Mutating a minibinder against a bacterial acetyltransferase

The starting design is a helical, 80-residue minibinder that sits mainly against loops of its target, a putative colanic acid biosynthesis acetyltransferase from bacteria. All structures and binding effects here are computed predictions, not experimental findings.

Target: MEFKTPYSKRNKFRRLVWSMVWTCLARPFPRSMAMGWKRMLLRAFGAKIASTAMVYATAHVFQPWLLIMDDYACLAEGVDCYNTVLVRIGRNATVSQRAFLCTAGHDITDPHHHQTDAPIVIGDRAWVCAEVFVGQGATVGEGAVCAARAVVIKDVEPWTMVGGNPAKFIKKRKIK

Starting binder: MKPSLEKLEELLKKYGSDQFARLAKMLERYRDATTPEERESVRKILKRRLDPYREYFEFIGFEPLFKAVEELQAEFDAES

In silico complex, binder last:
């Protein structure tokens, strides 16, 4: 028996309502306009959003009740936060344009291709650059950088830069 | 083996083995590790990854899974 399925009729209805709310009431305010209003909408649907966090108009949040964003966390334009389970975006972390955070996957050894789910954590001060893919269960460590268009399917060590497909270590991150 | 590990494995098998297969595989790797070095390596990874699962299970209100993860975390912390 599943305790709660992400695809129950009640859950599907909540997602539909949320999609309509964001499309009709948030997206008309482009980019970061009316950010307080956008945060209020997210919180009304159960998100834990800090007062300084940013969610741009074209960002897509699949299930706001499974989103945590700490102070100064940012989901930029075109980001797809596909959170079938929990996603946390740490303090001062940036998820850049059109990046894709995907908590869902499939076990290739399963002949029925059942969906698997695993949370994603973007650590404090982490930088997920443009068009990066972050796969289920990955932790992007504090201060880590995922270079543009990287495919991140494993944890990223704190204060390192990774890139490529699959993402591999490039260098340590140094802050001046 | 740790009683909390066996409890969490049983609950996942009963309630979420397909959905949380990644977690289940990590627990299996920990249980089946053949050297202390391998077991410690997997323990460090599990210690990091259990927290967002605990938060998720708490969010959805499924207390048996939430408590089982908390217990395993406490046992891992006691070993540190």
């Amino acid at each position: 028996m599943e305790f709660k399925t992400p695809y129950s009729k009640r859950n599907k209805f909540r997602r539909l309502v949320w999609s309509m709310v964001w499309t009709c009431l948030a997206r008309p305010f482009p980019r970061s306009m009316a950010m307080g209003w956008k945060r209020m909408l997210l919180r009304a649907f159960g998100a834990k959003i800090a007062s300084t966090a940013m969610v741009y108009a074209t960002a897509h949040v699949f299930q706001p009740w499974l989103l945590i964003m700490d102070d100064y966390a940012c989901l930029a334009e075109g980001v797809d936060c596909y959170n079938t389970v929990l996603v946390r975006i740490g303090r001062n972390a940036t998820v850049s344009q059109r990046a894709f955070l995907c908590t869902a996957g499939h076990d290739i050894t399963d002949p029925h291709h059942h969906q698997t789910d695993a949370p994603i954590v973007i650590g404090d001060r982490a930088w997920v650059c443009a068009e990066v893919f972050v796969g289920q269960g990955a932790t992007v460590g504090e201060g880590a950088v995922c270079a543009a268009r990287a495919v991140v399917i494993k944890d990223v060590e704190p204060w390192t830069m990774v890139g490529g497909n699959p993402a591999k270590f490039i260098k340590k991150r140094k802050i001046k | 083996m740790k009683p909390s590990l066996e409890k969490l494995e049983e609950l996942l098998k009963k309630y979420g083995s397909d959905q949380f297969a990644r977690l289940a595989k990590m627990l299996e790797r920990y249980r089946d590790a053949t050297t202390p070095e391998e077991r410690e390596s997997v323990r460090k990874i599990l210690k990091r990854r259990l927290d967002p699962y605990r938060e998720y299970f708490e969010f959805i209100g499924f207390e048996p899974l939430f408590k089982a993860v908390e217990e395993l975390q406490a046992e891992f912390d006691a070993e540190s």

The binder's third helix lays P52, Y53, Y56 and F59 across a largely nonpolar surface, while its R48, R49 and E55 form salt bridges. The second helix meets the target around D117, and the first reaches the target's N-terminus. Each trial mutates the template, meaning the best design so far.

Trial 1. Problem: P52L replaces a third-helix proline resting on target P119 and V121. Should this variant bind worse than the template? Solution: Yes, it is predicted to bind far worse, and the template stays. No reliable bound arrangement emerges, perhaps because leucine is too bulky for this spot.

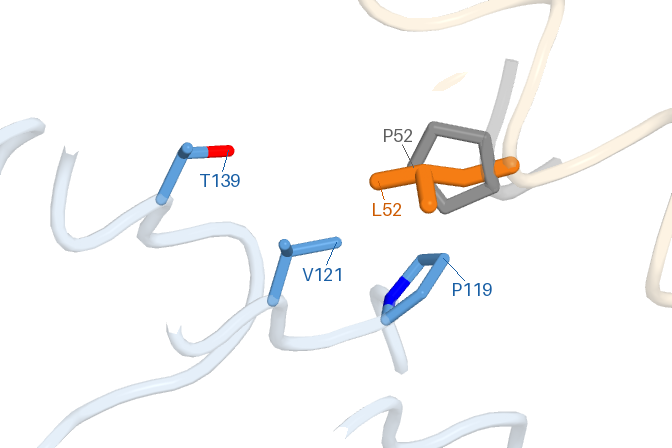
P52L beside target P119, V121 and T139, with the old side chain gray, the new one orange and target residues blue. The close-ups each come from a single predicted structure, whose polar contacts are dashed; the text follows the consensus of the predictions, so the two can differ.

Trial 2. Problem: Y15F/F20H changes first-helix Y15, which touches target M1 and F3, and second-helix F20, which also meets F3. Is binding increased, decreased or unchanged? Solution: Predicted binding is greatly decreased, so neither mutation is kept. The binder cannot be placed with confidence. Losing the hydroxyl or setting polar histidine against target F3 could be responsible.

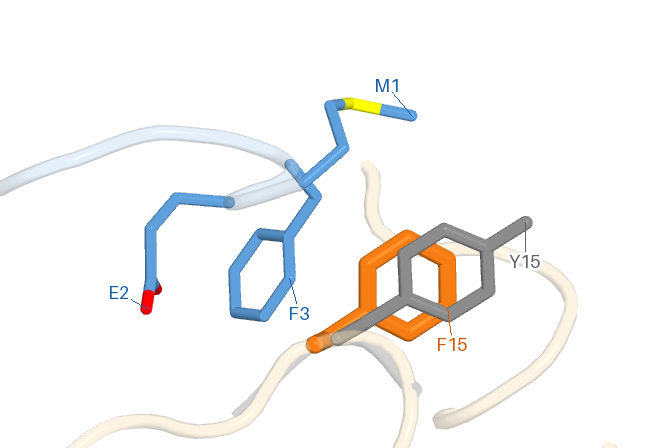
Y15F, overlaid on the template's pose, near target M1, E2 and F3.

Trial 3. Problem: R49K replaces a third-helix arginine that forms a salt bridge with target D155. Does binding drop? Solution: No, predicted binding climbs, and this variant becomes the template. Lysine keeps the salt bridge and adds hydrogen bonds to target T139 and the G137 backbone. Its compact charged tip probably fits among these partners better than arginine's broad one.

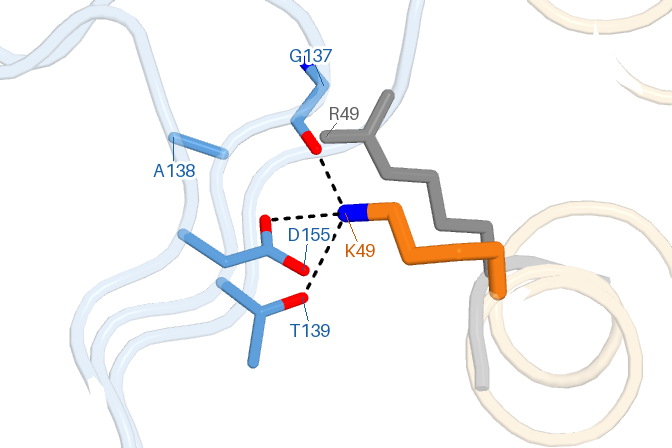
R49K with target G137, T139 and D155.

Trial 4. Problem: Y56A removes a third-helix ring lying against target L66, V85 and L86. What happens to the bound state? Solution: It is predicted to be destabilised, so tyrosine stays. Alanine only grazes V85 and L86, suggesting that this hydrophobic patch needs a larger side chain to cover it.

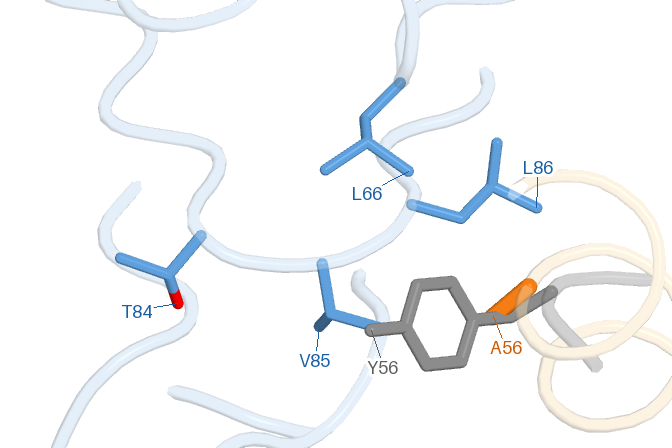
Y56A facing target L66, V85 and L86.

Trial 5. Problem: R22Y/F59V alters second-helix R22, which touches target A118 and Q136 and hydrogen-bonds to the latter's backbone, and third-helix F59, now against target K48, I68 and L86. True or false: binding changes very little. Solution: False; predicted binding improves, and both mutations enter the template. Y22 lies along A118, Q136 and G137, hydrogen-bonding to the G137 backbone, while V59 brushes target W65 and L66. Binder R48 also gains contact with target T139, and binder Y53 a hydrogen bond to the target's D117 backbone. The new ring plausibly suits the loop, but neither mutation can be credited alone.

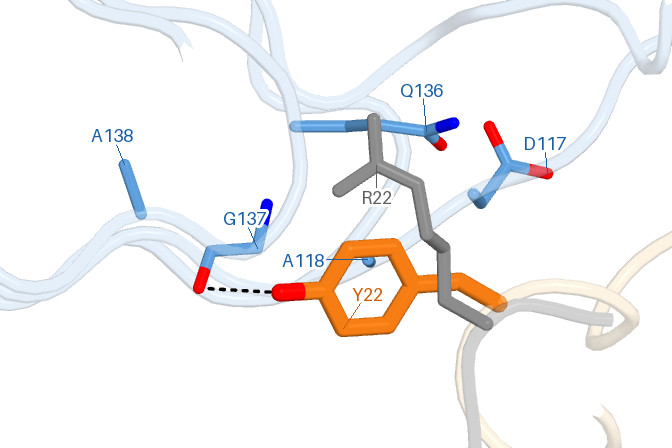
R22Y beside target A118, Q136 and G137.

Trial 6. Problem: Y22W/Y53K replaces that new tyrosine along with Y53, which covers target A118 and P119 and bonds to the D117 backbone. Does binding get worse or better? Solution: Far worse, the prediction says, and the template stands. The variant finds no dependable pose. Tryptophan may crowd the loop, or lysine may be a poor substitute for the ring against P119.

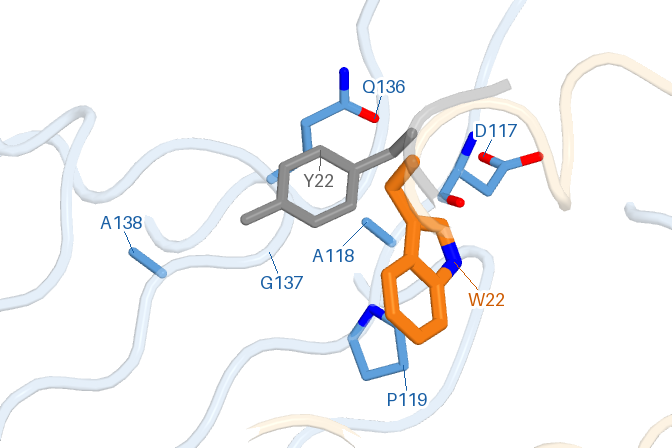
Y22W, overlaid on the template's pose, near target A118, Q136 and G137.

Trial 7. Problem: Y56L changes the tyrosine currently resting on target L66 and V85. Should we expect weaker binding than the template's? Solution: No, predicted binding is about the same, and the template keeps Y56. Leucine contacts target V85 and L86, although binder Y53 loses its hydrogen bond to target D117. Set beside alanine's result, this suggests that hydrophobic bulk matters more here than aromaticity.

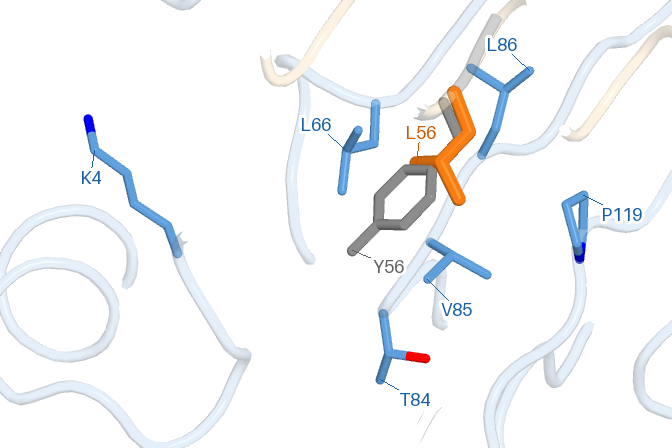
Y56L facing target L66, V85 and L86.

Trial 8. Problem: Y22Q/K49N changes two residues that hydrogen-bond to the target's G137 backbone, with K49 also engaging target T139 and D155. Would you class binding as increased, decreased or unchanged? Solution: Sharply decreased in the prediction, so both mutations are dropped. No trustworthy complex emerges. Glutamine lacks the ring and asparagine lacks lysine's charge and reach, so either could loosen the hold on this region.

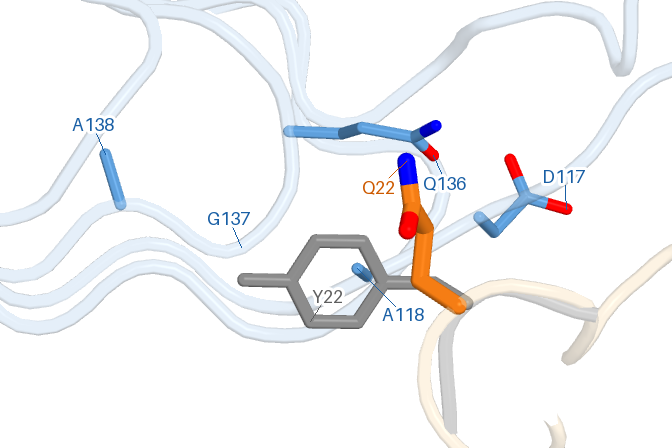
Y22Q, overlaid on the template's pose, beside target A118, Q136 and G137.

Trial 9. Problem: D18N/Y53T alters second-helix D18, which touches target H114 near the like-charged D110, and Y53, which lies over target A118 and P119. Does binding fall? Solution: Yes, predicted binding falls steeply, and the template is unchanged. The binder's placement becomes uncertain. Removing a charge repulsion ought to be tolerable, making the lost ring the likelier cause, though this trial cannot separate the two.

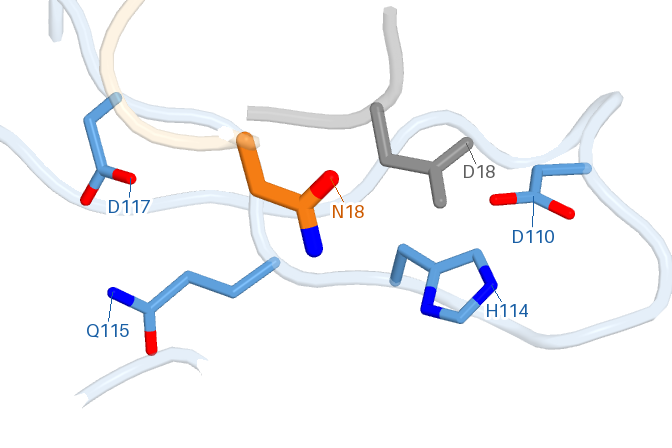
D18N near target D110 and H114.

Trial 10. Problem: Y15T/V59K changes Y15, now touching target M1, and V59, in light contact with target W65 and L66. How would you characterise the impact on the bound state? Solution: The modelled complex is strongly destabilised, and neither mutation is retained. With no reliable pose, we can only suspect the lost aromatic ring or the charge introduced beside nonpolar residues.

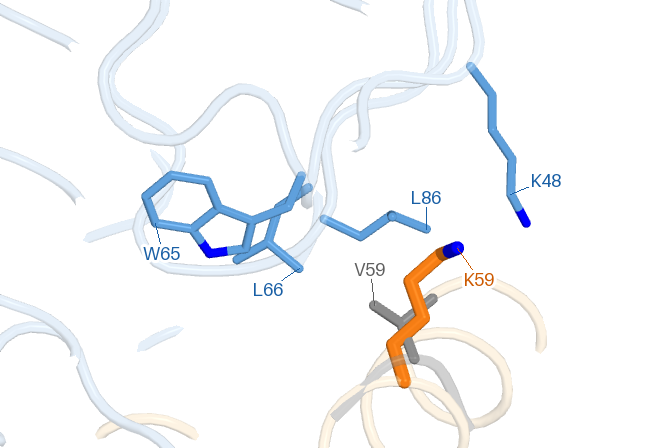
V59K, overlaid on the template's pose, near target K48, W65, L66 and L86.

Trial 11. Problem: I60Y replaces a third-helix isoleucine that leans on target F3. True or false: this makes little difference to binding. Solution: False; predicted binding deteriorates severely, so isoleucine stays. No convincing bound arrangement is found, possibly because the longer, rigid tyrosine lacks room beside F3.

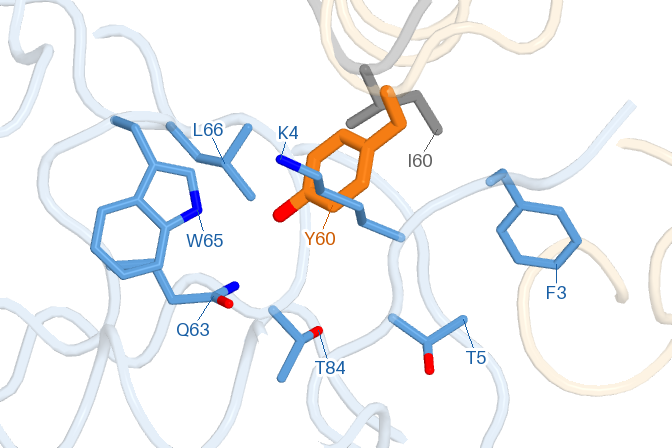
I60Y, overlaid on the template's pose, with target F3, W65 and L66.

Trial 12. Problem: F20L/V59A trims F20, which now skims target F3, V85 and D117, and V59, which skims target W65 and L66. Is binding better or worse? Solution: Worse, by prediction, and the template stands. L20 rests on F3, while A59 makes only glancing contacts. Binder Q19 and Y53 lose hydrogen bonds to the D117 backbone, and binder Y22 leaves target Q136, so the smaller side chains may shift how the binder sits.

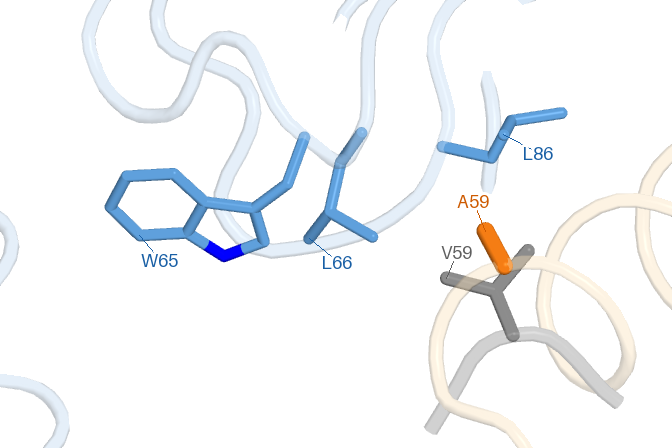
V59A beside target W65, L66 and L86.

Trial 13. Problem: S17G/P52A changes a loop serine with no lasting target contact and the proline on target P119 and V121. Should this variant bind less well than the template? Solution: No, it is predicted to bind better, and it becomes the template. G17 makes no steady contact either, and A52 still touches P119. Binder D18 gains a hydrogen bond to target H114, and binder V59 settles against target L86. Alanine may favor the helix while staying small, or glycine may ease the loop; their contributions are not separated.

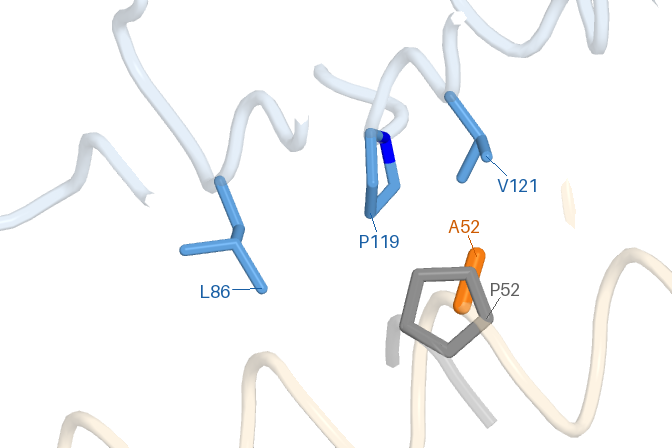
P52A with target L86, P119 and V121.

Trial 14. Problem: D18F/Q19E replaces D18, hydrogen-bonded to target H114, and its neighbour Q19, which touches target F3 and forms hydrogen bonds with D117, including one between backbones. Does binding increase, decrease or stay unchanged? Solution: Computed binding decreases, so the pair is set aside. F18 touches H114 without the hydrogen bond, E19 only grazes target Q115 and D117, and binder Y22 loses its bond to target G137. Repulsion between E19 and D117 is one plausible contributor.

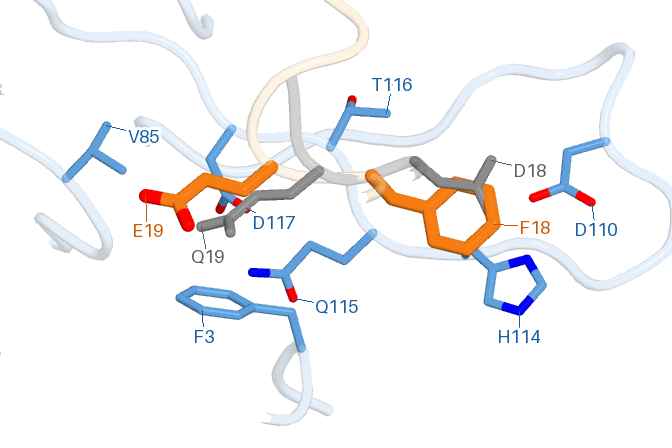
D18F/Q19E near target D110, H114, Q115 and D117.

Trial 15. Problem: E55Y replaces a third-helix glutamate that lies on target I68 and L86 and forms a salt bridge with R88. In your judgement, does binding drop? Solution: Yes, predicted binding drops a long way, and glutamate stays. Tyrosine contacts target K48, I68 and L86, but the salt bridge is gone. Binder Y56 and V59 lose contact with L86, and binder Y53 its bond to target D117. The charge pair probably helps position the whole helix.

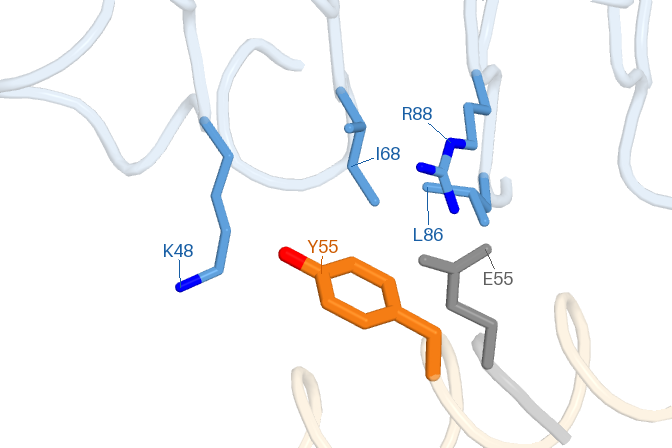
E55Y among target K48, I68, L86 and R88.

The best design comes from trial 13. It carries S17G/R22Y/R49K/P52A/F59V and is predicted to bind far better than the start, with a confidently modelled interface.

Final binder: MKPSLEKLEELLKKYGGDQFAYLAKMLERYRDATTPEERESVRKILKRKLDAYREYFEVIGFEPLFKAVEELQAEFDAES

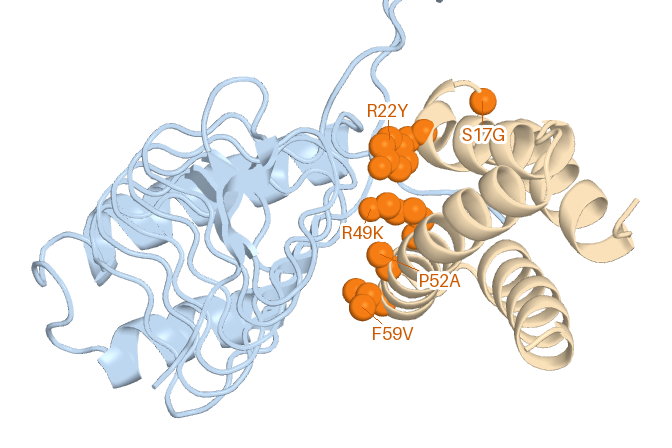
The final complex, with the target pale blue, the binder pale orange and side chains that differ from the start as orange spheres.

What does this target want from a binder? The predictions favor a nonpolar face on the third helix: a small residue at 52 and tyrosine at 53 against target P119, a sizeable hydrophobic residue at 56 over target V85 and L86, and valine at 59. Binder F20, I60 and F62 gather around target F3.

Around that face, they favor matched polar partners: binder Q19 with target D117, binder Y22 and K49 with the target's G137 backbone, and salt bridges from binder K25 to target D107, binder R48 and K49 to target D155, and binder E55 to target R88.

They argue against added bulk at binder positions 52 and 60, shrinking 56 to alanine, and trading the charge at 55 for a ring. Replacing Y15, F20 or Y53, or putting an acid at 19 or lysine at 59, also looks unfavorable, although that evidence comes only from paired mutations.